# Minibinder swaps against a bacterial DUF4422 domain-containing protein

Target sequence: MDIKILIAMHKPYWHPDDPVYMPIHVGKKGKASIGLPGDDTGDNISDRNPAYCELTGVYWAWKNLKADYVGLVHYRRYFTHKGFFLRSILEKRKDILTGKDWEKILSSHPIVVADKRKYRIETNEAHYLHAHPREQLDVALNVIRKKYPEYEKGWNILMNRTWAHMFNMFVMRKDYFDEWCAWWFSVMFEVEKQVDLSEYPKPEQRWFIDELLLDVWLETKGYPYYECNVDYFEKQNWLKKGWSFIGRKLGSK

Starting binder: MSREELEAILDFLFFFLAEGLISIYMDEEKNLFVAVDDERLSPELKEEVEEAFEKIRKVLDTPEKRKKFIVRAYYIEHGKEDYLDDFD

Modelled complex:
Amino acid sequence: MDIKILIAMHKPYWHPDDPVYMPIHVGKKGKASIGLPGDDTGDNISDRNPAYCELTGVYWAWKNLKADYVGLVHYRRYFTHKGFFLRSILEKRKDILTGKDWEKILSSHPIVVADKRKYRIETNEAHYLHAHPREQLDVALNVIRKKYPEYEKGWNILMNRTWAHMFNMFVMRKDYFDEWCAWWFSVMFEVEKQVDLSEYPKPEQRWFIDELLLDVWLETKGYPYYECNVDYFEKQNWLKKGWSFIGRKLGSK
Amino acid sequence: MSREELEAILDFLFFFLAEGLISIYMDEEKNLFVAVDDERLSPELKEEVEEAFEKIRKVLDTPEKRKKFIVRAYYIEHGKEDYLDDFD
């Protein structure tokens, strides 16, 4: 079982050594090396990284990478074993899934996604719209209605529920990965033709709608998937720094 | 509130946001709210989050400040924090 899980890297940072993980410098074209292979070889969109973010690494893998399973994680976010509450915060690196873990999961589950991220009381549409301009959402829906009308039911399900599978994180068997990428990039390239990001303030000069499309695809296709725990990784002393501050505010000595 | 205190409060809140332990949302009037994961946060930590959030709400006293904050919070929540330099 040949498993390749891209780690989207923007800078030098710690990453696991297990051979299933493939650190890649996303958006490397025209930038100084960080000592890692880039997404700027072969058929690529590396120079679109300011708008596409980690999708430039996914595109590179879709067009150039040979593997039985392909995945995407981030240098500060990994799939992990479920840990106990506080212990998982303190010793997170030990919980990152190994090649052995992946072989076991993928033998029964050809599609793996992040566990549910719950917004509690707002829908996905509402959550998106309070932070982002609606044009990307409206254009993406119009693309779906015209080119992919069978996806509109999945879009409505996603937009009206209060949880999602976030982060563009997944591990998929190659046939599912290729199907997902073919649709994902077809929609996103059409959105790019119709939305002029240069007319927006700099913090809004990227795609935001792409992160909602995995769930549209999953709901439309009805493929079974495994929800896997995801942890955020930051420098080890954050919790101590945060607790020290809170202790001072509460009158601890 | 000092700049150092503000930064510590933001680091605290943004860590919990990145972990998925809280969600931050905005109503149509641009008021900000926080929701906590009651299953994963102890009552003591929930109180600390809510207290820290109230201090931030007092600083974010215009709709423009609140919009800038929620956009930044969205970046952190969605794992895009490396692109925050675009706010400059």
């Amino acid at each position: 079982m040949d498993i390749k899980i891209l780690i989207a890297m923007h800078k030098p940072y710690w990453h696991p050594d297990d051979p299933v993980y493939m650190p890649i410098h996303v958006g490397k074209k025209g930038k100084a090396s960080i000592g890692l292979p880039g997404d700027d070889t072969g058929d690529n969109i590396s120079d679109r990284n300011p708008a596409y973010c980690e999708l430039t690494g996914v595109y590179w893998a879709w067009k150039n990478l040979k593997a039985d399973y392909v995945g995407l994680v981030h240098y500060r976010r990994y799939f992990t074993h479920k840990g106990f509450f506080l212990r998982s915060i303190l010793e997170k690196r030990k919980d990152i899934l190994t090649g052995k873990d992946w072989e076991k999961i993928l033998s029964s589950h050809p599609i793996v996604v992040a566990d549910k991220r719950k917004y509690r009381i707002e829908t996905n549409e509402a959550h998106y719209l309070h932070a982002h301009p609606r044009e990307q959402l409206d254009v993406a829906l119009n693309v779906i209605r015209k080119k992919y009308p069978e996806y509109e039911k999945g879009w409505n399900i996603l937009m009206n529920r209060t949880w999602a599978h976030m982060f563009n994180m997944f591990v998929m068997r190659k046939d599912y990965f290729d199907e997902w990428c073919a649709w994902w990039f077809s929609v996103m390239f059409e959105v790019e033709k119709q939305v002029d990001l240069s007319e927006y303030p700099k913090p809004e000069q990227r795609w935001f709608i792409d992160e909602l499309l995995l769930d549209v695809w999953l709901e439309t296709k009805g493929y079974p998937y495994y929800e896997c725990n995801v942890d955020y990784f930051e420098k080890q002393n954050w919790l101590k720094k945060g607790w020290s501050f809170i202790g001072r505010k509460l009158g601890s000595k | 509130m000092s700049r150092e205190e503000l930064e510590a409060i933001l680091d605290f809140l943004f860590f919990f946001l990145a972990e998925g332990l809280i969600s931050i949302y905005m109503d149509e009037e641009k008021n900000l709210f926080v929701a906590v994961d009651d299953e994963r946060l102890s009552p003591e930590l929930k109180e600390e989050v809510e207290e820290a959030f109230e201090k931030i709400r007092k600083v974010l006293d215009t709709p423009e400040k609140r919009k800038k904050f929620i956009v930044r919070a969205y970046y952190i929540e969605h794992g895009k924090e490396d692109y925050l330099d675009d706010f400059d």

All structures and binding effects here were predicted from computer-generated interfaces, not measured.

## Y74->I/D86->S

In the starting binder, the first baseline, Y74 lay against target H127, A131 and H132, while D86 grazed target K202 and P203. The predicted outcome was no change in affinity. I74 kept H127 and A131 but lost H132, and S86 brushed target R206, suggesting that a smaller hydrophobe could serve at 74. Neither swap was kept.

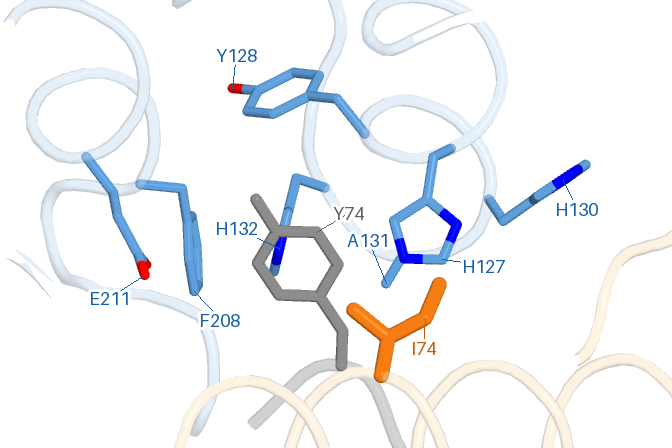
Y74->I near target H127, A131 and H132, with the old side chain gray, the new one orange and target residues blue. The close-ups each come from a single predicted structure, whose polar contacts are dashed; the text counts only contacts that most of the models share.

## F16->Y/E19->D/K80->L

Binder F16 had no stable contact, E19 paired with target K92 near the like-charged D231, and K80 paired with target E54. Modelled binding after these swaps was about unchanged. Y16 grazed target L86, D19 added packing and a hydrogen bond to the backbone of target Y232, and L80 traded its salt bridge for packing against target F208. Gains and losses may have cancelled, and the baseline stood.

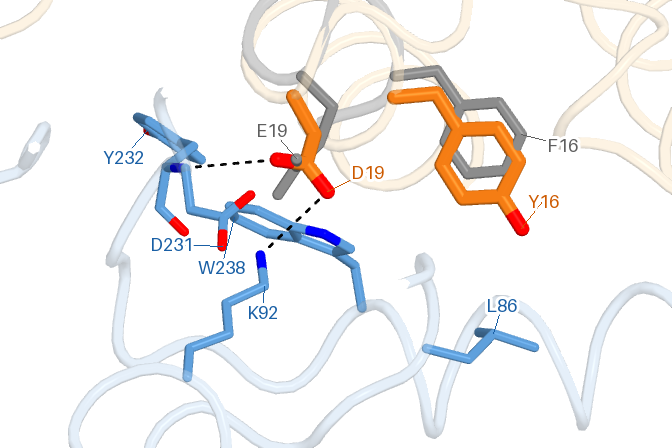
E19->D and F16->Y with target L86, K92, D231 and Y232.

## E19->D/R40->A/L41->I

Binder E19 formed a salt bridge with target K92, while loop residues R40 and L41 skimmed target F85. The mutant complex was expected to form about as readily as the baseline's. D19 again engaged target Y232 but this time lost K92, possibly an even exchange. A40 and I41 stayed peripheral, and the swaps were dropped.

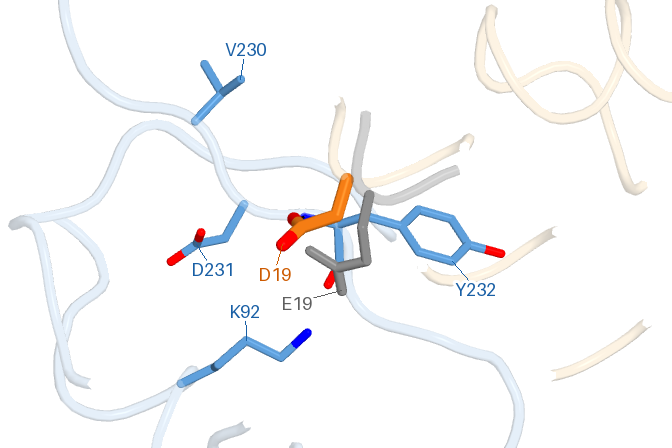
E19->D with target K92, D231 and Y232.

## E48->Y

E48, in the binder's second helix, only just reached target L250. The prediction for E48->Y was essentially the same affinity. The tyrosine rested on target I246 and L250, a reasonable hydrophobic match that apparently added little. It was not retained.

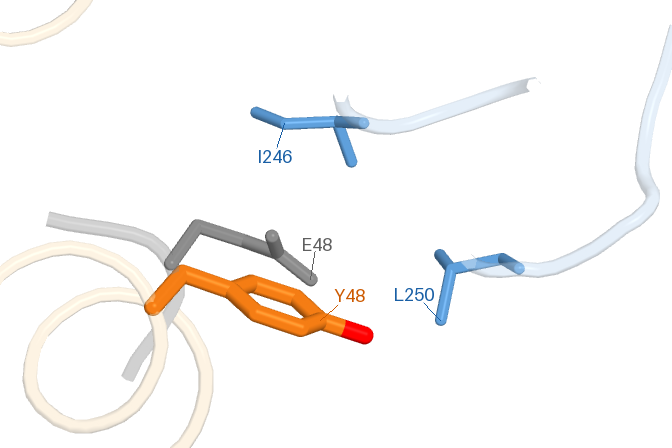
E48->Y with target I246 and L250.

## K55->E

K55, also in the binder's second helix, had no lasting target contact. Computed binding after the charge reversal stayed about level. E55 found no partner either, which probably explained the indifference. The baseline kept lysine.

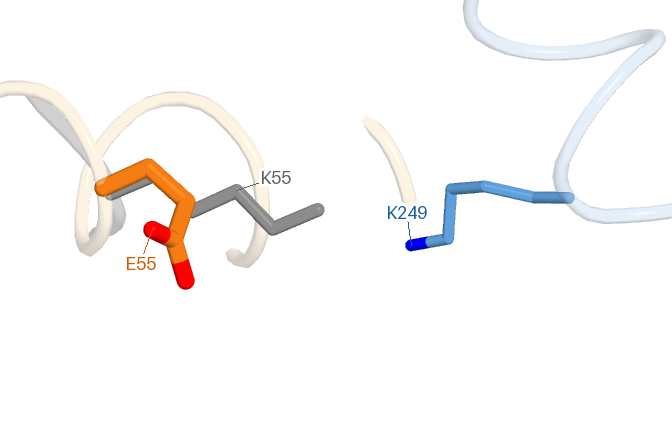
K55->E with target K249.

## R40->K

Binder loop residue R40 made glancing contact with target F85. With lysine there, the complex was predicted to form more readily. K40 itself had no consistent contact in this model, although binder A18 gained a backbone hydrogen bond to target R117 and binder S23 met target Y119. The local contacts did not explain the gain. This mutant became the baseline.

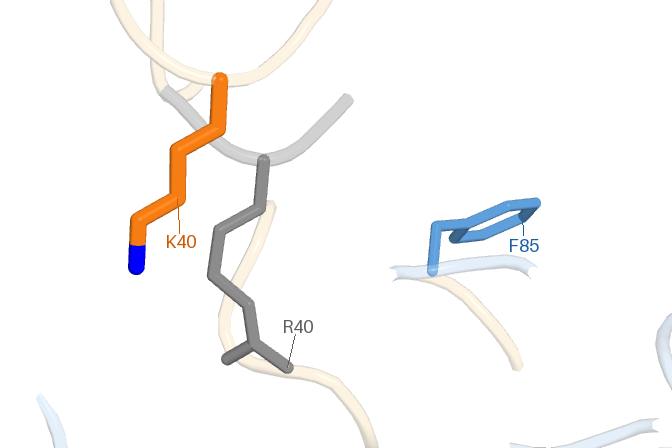
R40->K with target F85.

## F16->I/G79->Y

Binder F16, in the first helix, lacked a regular partner, and loop residue G79 grazed target R77. The predicted outcome was a gain of affinity. I16 brushed target F85, while Y79 settled against target R77, F167 and M169. Binder F15 also gained packing with target Y232 and Q236. Added packing at either site may have helped, but neither swap was tested alone. Both were carried forward.

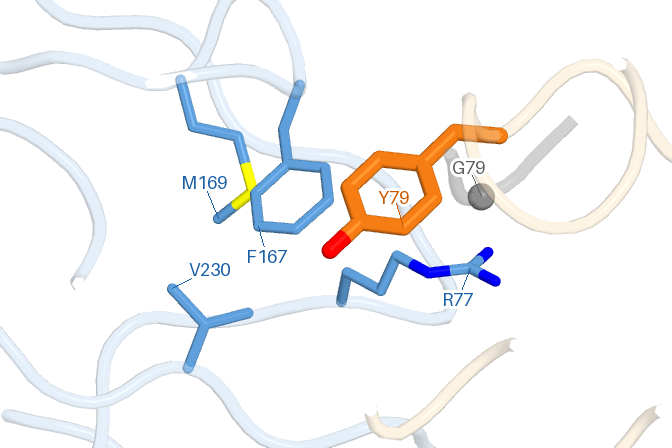
G79->Y with target R77, F167 and M169.

## L45->I/H78->V

Binder L45 rested on target F85. H78, in the third helix, sat against target M166, F208 and E211 and hydrogen-bonded to E211. Modelled binding after these swaps was greatly reduced.

The binder shifted on the target: I45 left F85 and merely grazed target L250, while V78 retained only M166. Valine lacks histidine's reach and side-chain hydrogen bonding, and both new residues were beta-branched, which helices tend to disfavor. Either swap could have done the damage, and both were discarded.

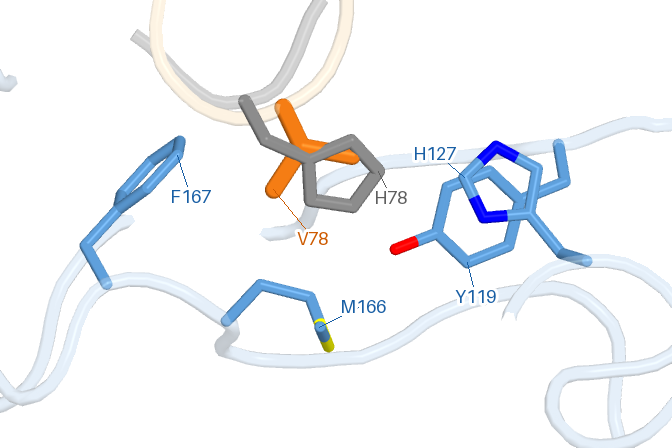
H78->V with target Y119, H127, M166 and F167, the old binder overlaid on the new pose.

## L21->K/Y25->V/Y79->G

Binder L21 touched target F85, strand residue Y25 lay on target I121 and E122, and Y79 contacted target R77, F167 and M169. With these swaps, the complex was expected to form more readily.

K21 still met F85, plausibly through its aliphatic stem, and V25 added target Y119 to the tyrosine's partners. G79 gave up its packing, but binder L17 and A18 regained backbone hydrogen bonds to target R117 and R77, respectively. The binder may have seated better overall, and Y79 was evidently dispensable in this combination. All three swaps entered the baseline.

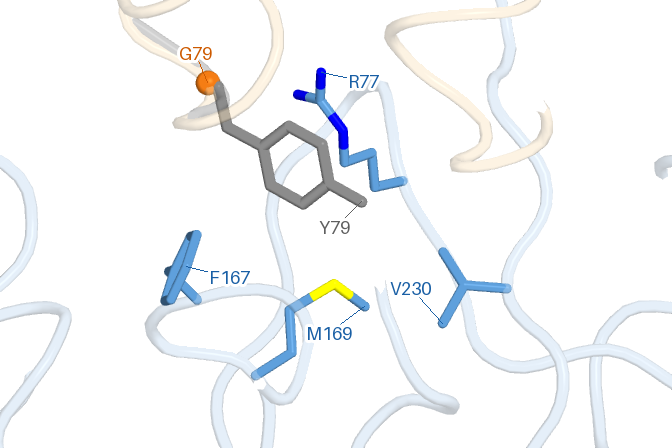
Y79->G with target R77, F167 and M169.

## D11->S/K55->Y/E81->Y

Binder D11 paired with target K241, and K55 had no partner. E81, in the fourth helix, formed salt bridges with target R76 and R77 and a hydrogen bond with target Y232. The predicted outcome was a large loss of affinity.

S11 touched target W238, Y55 skimmed target K249, and Y81 kept only packing against R76. Removing acids that faced basic residues was the likely cause, though the swaps' shares could not be separated. The baseline stood.

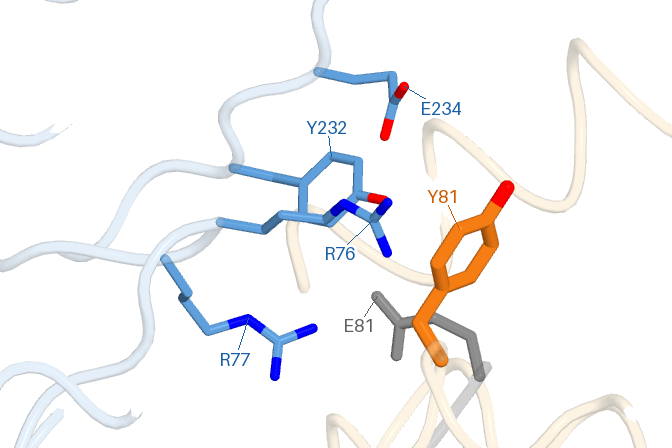
E81->Y with target R76, R77 and Y232.

## I70->F

I70, in the binder's third helix, scarcely reached target H130 and A131. Computed binding after I70->F improved. The ring packed against target H127, H130 and A131, so the larger, flatter side chain probably covered a surface that isoleucine had left open. This single swap joined the baseline.

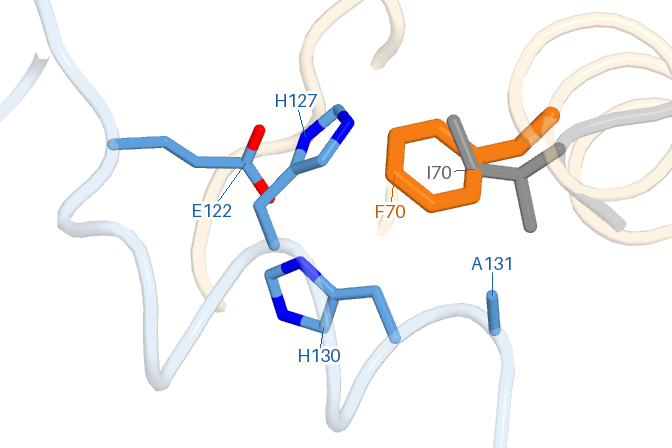
I70->F with target H127, H130 and A131.

## R72->Y/K80->E

Binder R72 had no stable contact, whereas K80 by now touched target C53 and paired with target E54 and E211. The mutant complex was predicted to form less readily.

Y72 reached target K241, G242 and F245. E80 found a salt bridge with target R206 but sat near the like-charged E211, and binder E77 lost its hydrogen bond to target Y119. Reversing the charge at an acidic site may have outweighed the new contacts, although Y72 could also have contributed. Neither swap was kept.

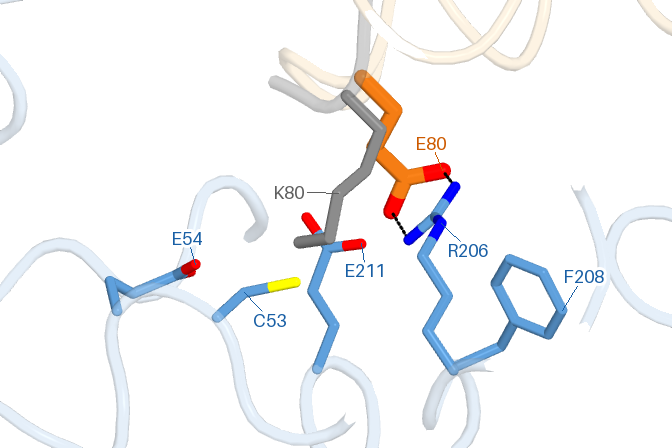
K80->E with target E54, R206 and E211.

## F12->H/K80->Q/F87->R

Binder F12 grazed target F85, K80 bridged target E54 and E211, and F87 lay on target P203. The predicted outcome was a loss of affinity, so the baseline stood.

H12 brushed target L86, R87 stayed on P203, and Q80 packed against target F208 without salt bridges. The missing charge was a plausible cause but not a proven one: the earlier mutant containing K80->L had held level, with different companion swaps and before lysine also engaged E211.

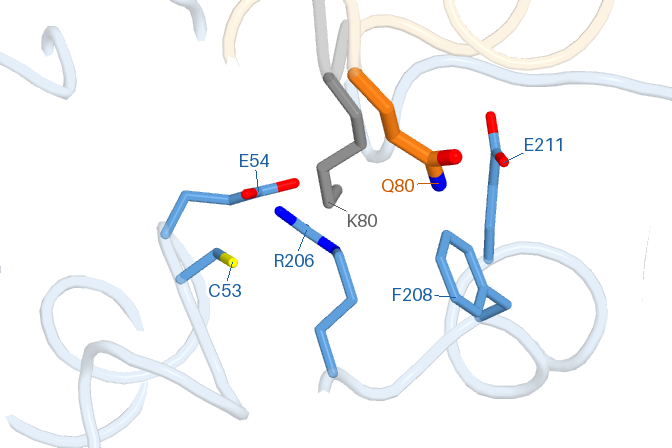
K80->Q with target E54, F208 and E211.

## A18->L

Binder A18 touched target Y232 and made a backbone hydrogen bond to target R77. Modelled binding after A18->L was about unchanged. L18 still met Y232 but lost the hydrogen bond, while binder E77 gained a backbone bond to target R77, perhaps compensating. Alanine was retained.

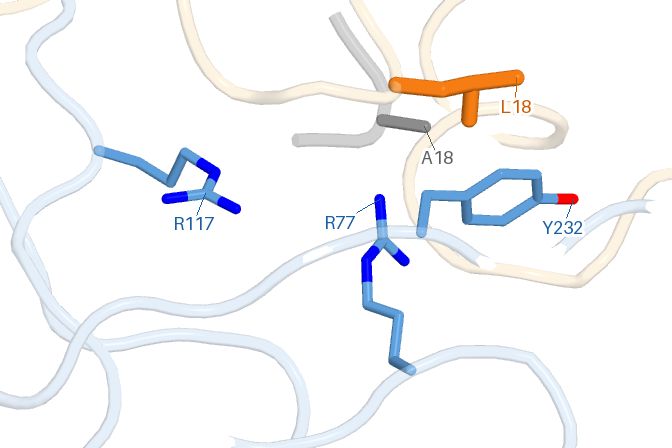
A18->L with target R77, R117 and Y232.

## F16->I/L21->K/Y25->V/R40->K/I70->F

The best design overall carried these swaps, with position 79 back at glycine. It was predicted to bind far better than the starting binder, through a confidently modelled interface.

Final binder: MSREELEAILDFLFFILAEGKISIVMDEEKNLFVAVDDEKLSPELKEEVEEAFEKIRKVLDTPEKRKKFFVRAYYIEHGKEDYLDDFD

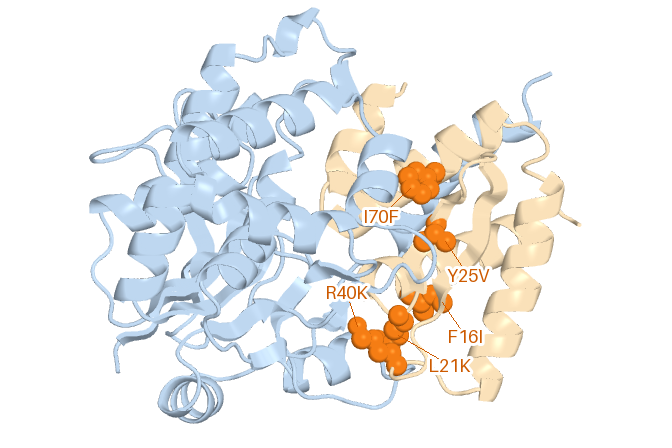
The whole final complex, with the target pale blue, the binder pale orange and changed side chains as orange spheres.

The predictions favored matched charges along the binder's fourth helix: E81 facing target R76 and R77, D82 facing target K11 and R76, and K80 between target E54 and E211. In the third helix they favored an aromatic at 70 against target H127, H130 and A131, and the best design kept H78 hydrogen-bonded to target E211.

Elsewhere, the favored design placed hydrophobic I16 and L45 on target F85, F15 and A18 on target Y232, and a compact V25 on target Y119 and I121. Lysine was preferred to arginine at 40 and paired with target D115 in the final model.

The predictions argued against shortening H78 while branching L45, removing the acids at 11 and 81, or giving up K80 once it bridged E54 and E211, although each warning came from combined swaps. Extra bulk at 18 or 48 and charge reversal at 55 brought no predicted benefit.